Editing a nanobody against a CBS domain-containing protein

The target was a CBS domain-containing protein from Bacillota: MPPVRKVLDLTLPLEACPAVRAEDTLQEAVAVLRAGTGRGQTALLVVDEAGQPVGILTLELVLHAFEPDFVETSTWKLPVFWSTFFDDKCREQVRRKVRDVMQPLETVAALEARDPLPKALHAMASSGLPLLPVVRDGRVIGVLRINELIEAIGKAIG

The starting nanobody, numbered sequentially along its chain, was: QVQLAETGGGLVQPGGARTLSCAASESVSSFFITGWYRQAPGKPRELVAEIFRLGLTFYGDSLKGRFTISRDNAANTVNLQMNNLAPEDTALYYCNAKDFRDGDEYDYWGQGTQVTVSS

This is the structural model for those sequences.
């Protein structure tokens, strides 16, 4: 039986994960995301005040929070107001708490540290999330990011 | 009113090492971001290193892994360990702290400390 890599082999430990607190603002979360742009960071782990993982904040979730309201509720044809509405929307949204925008961890399928990588591939593709929590003995020990999976696939196909 | 004070600058020989220290009038752990920037004559100010409240660190691209930022909560300082210094590291080094409240960014700067690497 050829050896199969395990989720643990590609797991980023919690202390190395880009993170914010659930009570941080979107402005603070954006600052962390911007600092990591050159390193391919597209999501943050969200932790509570005790440092325990409670959610995931993706770039997609952040961008959705800044979407103009009238695009969602109207027939869409007021281009003269776009710059003004975007500025007003940004000022409103930067004060929102991360907990109100994040995807809560209880809604995310976790990976087990001993899971084979094909299971992680399936879970990542099915969820559409750029990272998933990795658990061992009922505790989150880290995350598996899409970046590490893509690198492993690249090495396997040569 | 937040005040930041840098120490540790001075003249150093090439290949040498130096630690810069930034003391703050408030707890350094209360800022969302603290860090170090530098400005050489005729150049724009550039990021050297920053550390986020939860410990995540980032470094400027040109540093080749020679610098390390750390936060010492007991001493209430943010420190920059600089190793293998070269003449291109000669600059005025600034401590910076950032905080966010009610959608506004608050940006605090020290006066700077000069590091000069002899040629």
């Amino acid at each position: 039986m050829p050896p199969v890599r395990k989720v643990l082999d590609l797991t980023l430990p919690l202390e190395a994960c880009p993170a914010v607190r659930a009570e941080d603002t979107l402005q603070e979360a954006v600052a962390v995301l911007r600092a990591g742009t050159g390193r391919g960071q597209t999501a943050l782990l969200v932790v509570d005040e005790a440092g325990q993982p409670v959610g995931i904040l993706t770039l997609e979730l952040v961008l959705h929070a800044f979407e103009p309201d009238f695009v969602e509720t109207s027939t869409w044809k007021l281009p003269v107001f776009w710059s003004t509405f975007f500025d007003d929307k940004c000022r409103e949204q930067v004060r929102r708490k991360v907990r109100d925008v994040m995807q809560p961890l209880e809604t995310v399928a976790a990976l087990e540290a001993r899971d084979p990588l094909p299971k992680a591939l399936h879970a990542m593709a099915s969820s559409g999330l750029p990272l998933l929590p990795v658990v061992r003995d009922g505790r989150v020990i880290g995350v598996l990011r899409i970046n590490e999976l893509i690198e492993a696939i690249g090495k396997a196909i040569g | 009113q937040v005040q930041l004070a840098e120490t540790g600058g001075g003249l150093v020989q090439p290949g040498g090492a130096r630690t810069l220290s930034c003391a703050a009038s408030e707890s350094v752990s209360s800022f969302f971001i603290t860090g170090w920037y530098r400005q050489a004559p005729g150049k724009p100010r550039e990021l050297v290193a920053e550390i986020f409240r939860l410990g995540l660190t980032f470094y400027g691209d040109s540093l080749k892994g020679r610098f390390t930022i750390s936060r010492d909560n007991a001493a209430n300082t943010v420190n920059l360990q600089m190793n293998n210094l070269a003449p291109e590291d000669t600059a005025l080094y600034y401590c910076n702290a950032k905080d966010f409240r009610d959608g506004d960014e608050y940006d605090y700067w020290g006066q700077g400390t000069q590091v000069t690497v002899s040629s």

Every structure and outcome here was predicted by computer, and none was measured in a laboratory.

The first step made Leu54→Glu/Gly103→Ile in the binder. Leu54, in CDR2, had rested against the target's Ala19, Val20 and Arg21, while Gly103, in CDR3, had a backbone hydrogen bond to target Gln27. The predicted interface was plausibly less stable than that of the parent sequence, meaning the best design so far. The variant could not be placed with confidence. Either a charge on a largely nonpolar patch or a branched side chain in place of flexible glycine could have been responsible.

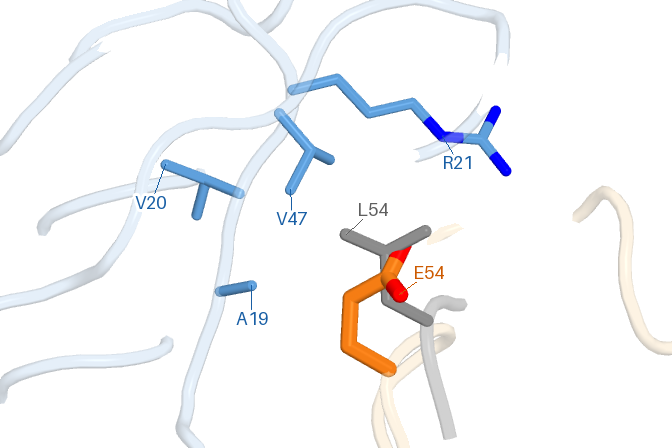
Leu54→Glu beside target Ala19, Val20 and Arg21, with the old side chain gray, the new one orange and target residues blue. In every panel, a dashed line is a polar contact in that particular model; the discussion ignores those that don't recur across predictions.

The next step was Phe32→Tyr, in CDR1, where the binder's ring had lain against target Glu28 and Val32. Predicted affinity went down, and no reliable bound arrangement emerged. Tyrosine adds only a hydroxyl, so the site may have lacked room for it or a partner to repay its loss of water.

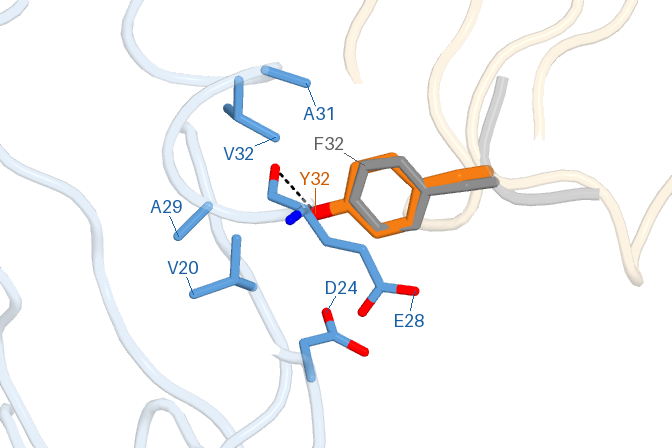
Phe32→Tyr near target Glu28 and Val32.

Phe32→Asn replaced the same ring, still against target Glu28 and Val32, with a small amide. The edit made modelled binding weaker and left the binder's position uncertain. Asparagine probably could not supply the nonpolar surface that had covered the target's valine.

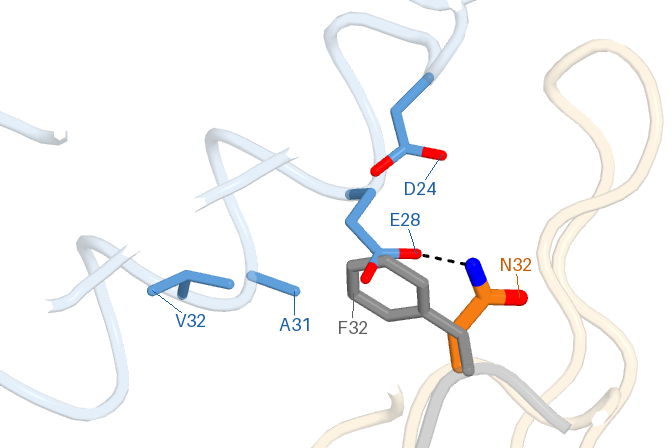
Phe32→Asn near target Glu28 and Val32.

Then came Arg53→Lys/Phe58→Tyr, both in CDR2. Arg53 had formed salt bridges with target Asp24 and Glu28, close to the like charge of target Arg21. Phe58 had leaned on target Ala35, Gly36 and Arg39. With these edits, predicted binding went up, and the variant became the parent sequence. Tyr58 kept the ring's contacts and added a hydrogen bond to target Gln41. Lys53 had no lasting partner, and the binder's Phe52 lost touch with target Ala31. The new bond or relief from charge repulsion may have helped, but neither edit was tested alone.

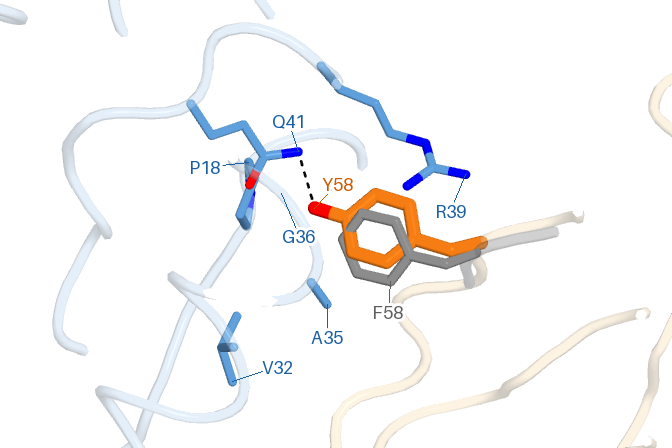
Phe58→Tyr among target Ala35, Gly36, Arg39 and Gln41.

Phe32→Trp enlarged the binder ring that sat on target Glu28 and Val32. Predicted binding strength seemed far lower than for the parent sequence, with no trustworthy placement. Together with the tyrosine and asparagine results, this suggested a snug site where both size and nonpolar character mattered.

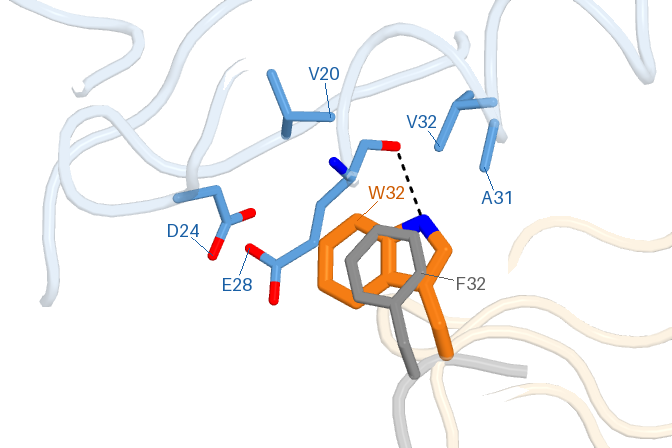
Phe32→Trp near target Glu28, Ala31 and Val32.

Arg101→Val altered a CDR3 residue that had only grazed target Gln27. The modelled interface was plausibly less stable afterward. Val101 made no persistent contact, and so small a change in contacts did not explain the result. Arginine may have supported the loop's shape or complemented nearby acidic residues.

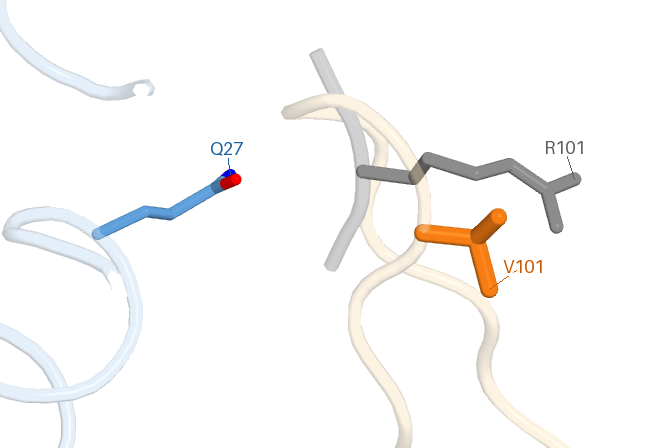
Arg101→Val near target Gln27.

The following step combined Phe32→Tyr/Tyr58→Glu. Phe32 had touched target Glu28 and Val32, and Tyr58 had covered target Ala35, Gly36 and Arg39 while hydrogen bonding to Gln41. Predicted affinity fell sharply, and the complex was poorly defined. Tyr32 had already been unfavorable alone in an earlier parent sequence. Removing the ring at 58 may have compounded that, despite the chance for glutamate to pair with the target's arginine.

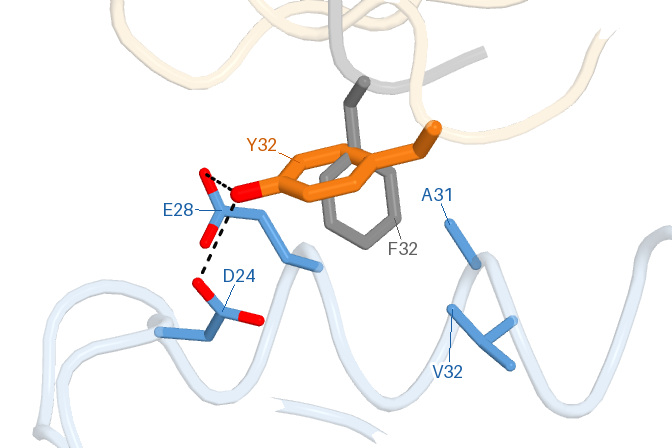
Phe32→Tyr near target Asp24, Glu28, Ala31 and Val32.

Next was Phe32→Val/Phe52→Tyr/Tyr58→Phe/Lys98→Val. Phe32 had met target Glu28 and Val32, Phe52 in CDR2 had met target Val32 and Ala35, and Tyr58 had spanned target Ala35, Gly36, Arg39 and Gln41. Lys98, in CDR3, had no regular partner. The edits made computed binding much weaker, with no dependable pose. Shrinking one ring and adding a hydroxyl to another could both have disturbed the packing around target Val32, though the effects could not be separated.

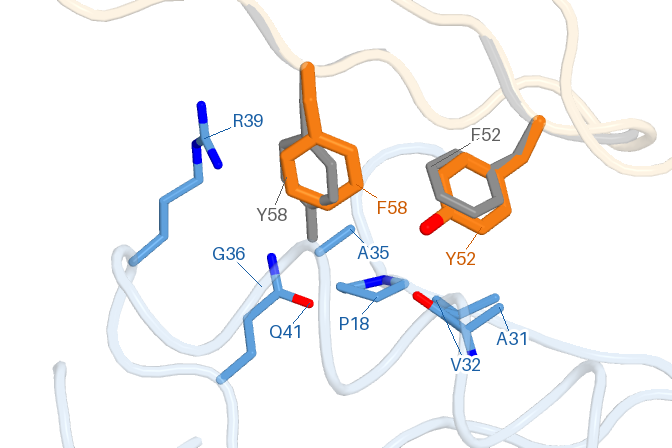
Tyr58→Phe and Phe52→Tyr near target Val32, Ala35, Arg39 and Gln41, with the variant laid onto the earlier design's pose.

Leu56→Phe changed a CDR2 residue whose contact had been target Pro18. When this edit was made, predicted binding went up, and it was carried into the parent sequence. Phe56 reached target Cys17, Pro18, Ala19 and Val32, and the binder's Leu54 gained contact with target Val47. The broad, flat ring probably filled nonpolar space that leucine had left open. Because the edit came alone, the gain could be assigned to it.

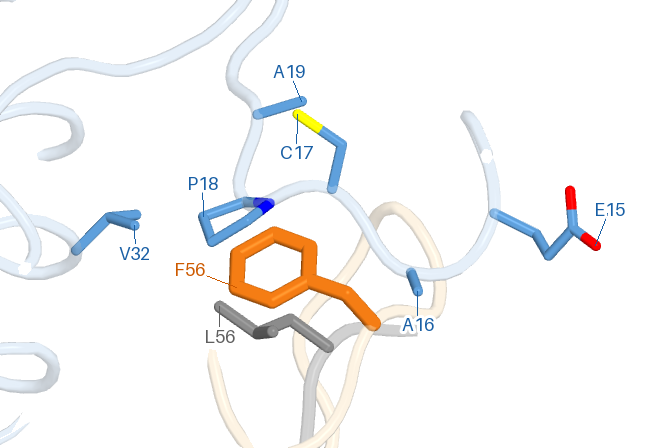
Leu56→Phe beside target Cys17, Pro18, Ala19 and Val32.

Another step made Phe32→Leu/Lys53→Arg/Phe56→Met/Tyr58→Phe. Phe32 had lain on target Glu28 and Val32, and Lys53 had been unengaged. Phe56 had covered target Cys17 through Ala19 and Val32, and Tyr58 had covered target Ala35, Gly36 and Arg39. Binding strength in the prediction seemed far below that of the parent sequence.

Leu32 kept the same neighbors, and Arg53 regained its salt bridges while touching target Arg21. However, Met56 held only target Pro18, and Phe58 lacked the contact with target Gly36. The binder also lost Leu54's contact with target Val47, Asp102's salt bridge to target Arg95 and Asp104's backbone hydrogen bond to target Gln27. Thinner packing after giving up the rings at 32 and 56 was a plausible cause.

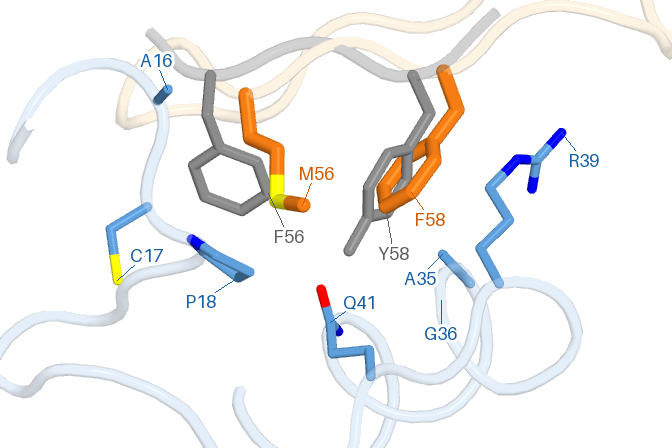
Tyr58→Phe and Phe56→Met near target Pro18, Ala35, Gly36 and Arg39.

Lys53→Arg/Tyr58→Phe/Lys98→Val/Asp99→Asn followed. Neither lysine had held a steady contact, Tyr58 had rested on target Ala35, Gly36 and Arg39, and Asp99, in CDR3, had sat near the like charge of target Glu28. The computed interface was plausibly more stable, so this became the parent sequence.

Arg53 again bridged to target Asp24 and Glu28, and Phe58 added target Pro18 to its neighbors. Val98 and Asn99 made no sustained contact. Removing the repulsion at 99 may have helped, but no variant isolated it. The same Leu54, Asp102 and Asp104 interactions disappeared as in the preceding step, so their loss alone was unlikely to explain that decline.

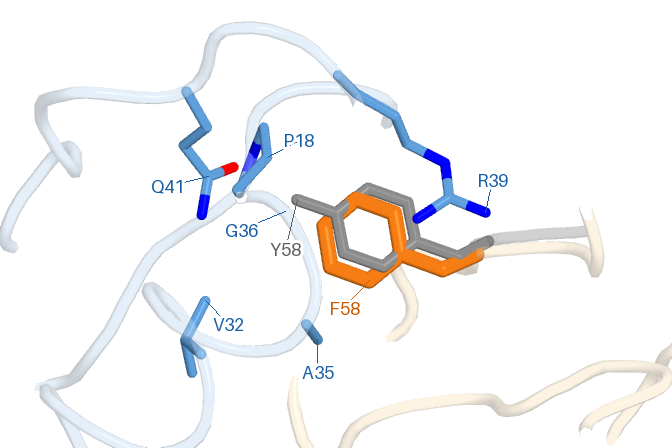
Tyr58→Phe among target Pro18, Ala35, Gly36 and Arg39.

Phe56→Asn exchanged the binder ring that covered target Cys17, Pro18, Ala19 and Val32. Predicted affinity dropped. Asn56 still touched target Pro18 and formed a hydrogen bond to the backbone of target Ala19. The binder's Phe52 recovered target Ala31, but Phe58 slipped off target Pro18 and Arg39. The added hydrogen bond apparently did not repay the lost nonpolar packing.

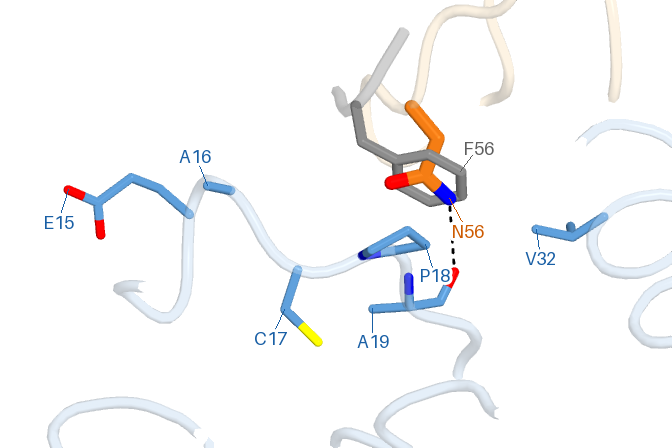
Phe56→Asn beside target Cys17, Pro18, Ala19 and Val32.

Phe56→Gly/Asp104→Pro altered that same contact with target Cys17 through Ala19 and Val32, along with a CDR3 residue that had brushed target Gln27. The pair made expected binding much weaker, and the binder had no well-defined position. Glycine presumably left the nonpolar patch bare, while proline may also have distorted CDR3.

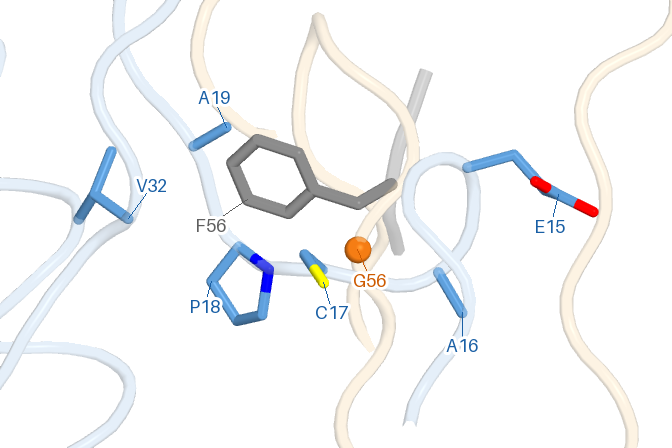
Phe56→Gly near target Cys17, Pro18, Ala19 and Val32.

The next variant carried Arg53→Gly/Phe56→Trp/Gly103→Lys/Asp104→Leu. Arg53 had paired with target Asp24 and Glu28, and Phe56 had filled the patch around target Pro18. Gly103 had hydrogen bonded to target Gln27, which Asp104 only skimmed. With these edits, predicted binding went down steeply, and no convincing complex formed. Lost salt bridges, an oversized ring and a less flexible CDR3 were all possible causes.

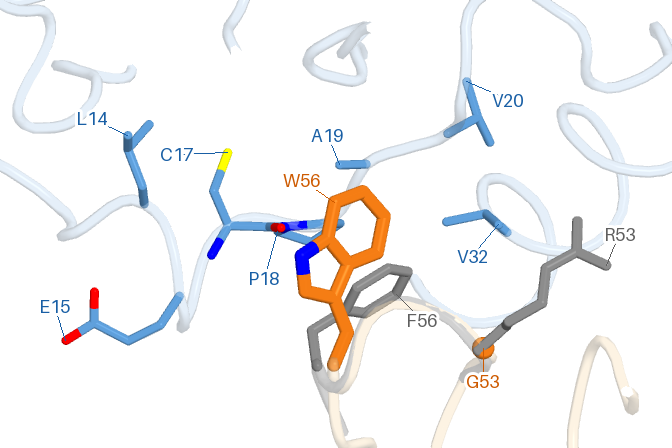
Phe56→Trp and Arg53→Gly near target Cys17, Pro18, Ala19 and Val32, with the variant laid onto the earlier design's pose.

Phe32→Ile/Arg53→Tyr/Phe100→Val/Gly103→Asp involved all three binder loops. Phe32 had contacted target Glu28 and Val32, and Arg53 had bridged to target Asp24 and Glu28. Phe100 had lain along target Gln27, Glu28 and Ala31, and Gly103 had bonded to target Gln27. Modelled binding strength seemed far lower than for the parent sequence, and the placement was unreliable. Smaller side chains probably covered this target helix less well, and trading a positive charge for a negative one near its acidic residues may have added to the cost.

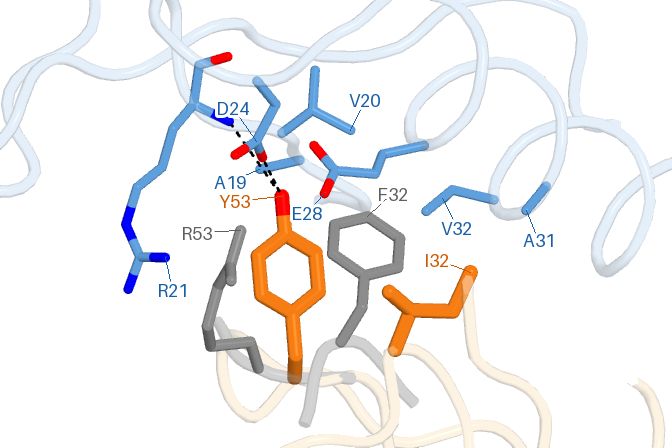
Arg53→Tyr and Phe32→Ile near target Arg21, Asp24, Glu28 and Val32.

The best design overall came from the Lys53→Arg/Tyr58→Phe/Lys98→Val/Asp99→Asn step. Since positions 53 and 58 had reverted, it differed from the start only by Leu56→Phe/Lys98→Val/Asp99→Asn. It was predicted to bind far better than the starting nanobody, with a confidently modelled interface.

Its sequence was: QVQLAETGGGLVQPGGARTLSCAASESVSSFFITGWYRQAPGKPRELVAEIFRLGFTFYGDSLKGRFTISRDNAANTVNLQMNNLAPEDTALYYCNAVNFRDGDEYDYWGQGTQVTVSS

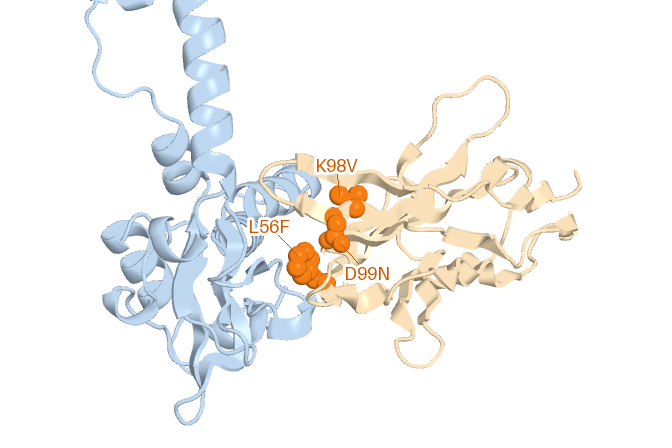
The whole final complex, with the target pale blue, the binder pale orange and side chains that differ from the start as orange spheres.

The predictions favored a binder that covered this target with closely fitting nonpolar rings. The clearest preferences were for phenylalanine at binder position 32, against target Glu28 and Val32, and at 56, across target Cys17 through Ala19 and Val32. Position 58 accepted phenylalanine or tyrosine over target Ala35, Gly36 and Arg39. Phe52, Leu54 and Phe100 completed the packing, although none was edited alone.

Around these, the favored design had Arg53 facing target Asp24 and Glu28, though lysine was tolerated, and neutral Asn99 in place of an acid. It kept Arg101, and backbone hydrogen bonds joined binder Tyr59, Asp102 and Gly103 to target Arg39, Arg95 and Gln27, respectively. The predictions argued against larger or more polar residues at 32, a small polar residue at 56 and valine at 101. More tentatively, since the evidence came from combined edits, they discouraged smaller aliphatic residues at 32, acids at 54 or 58, and replacing Gly103.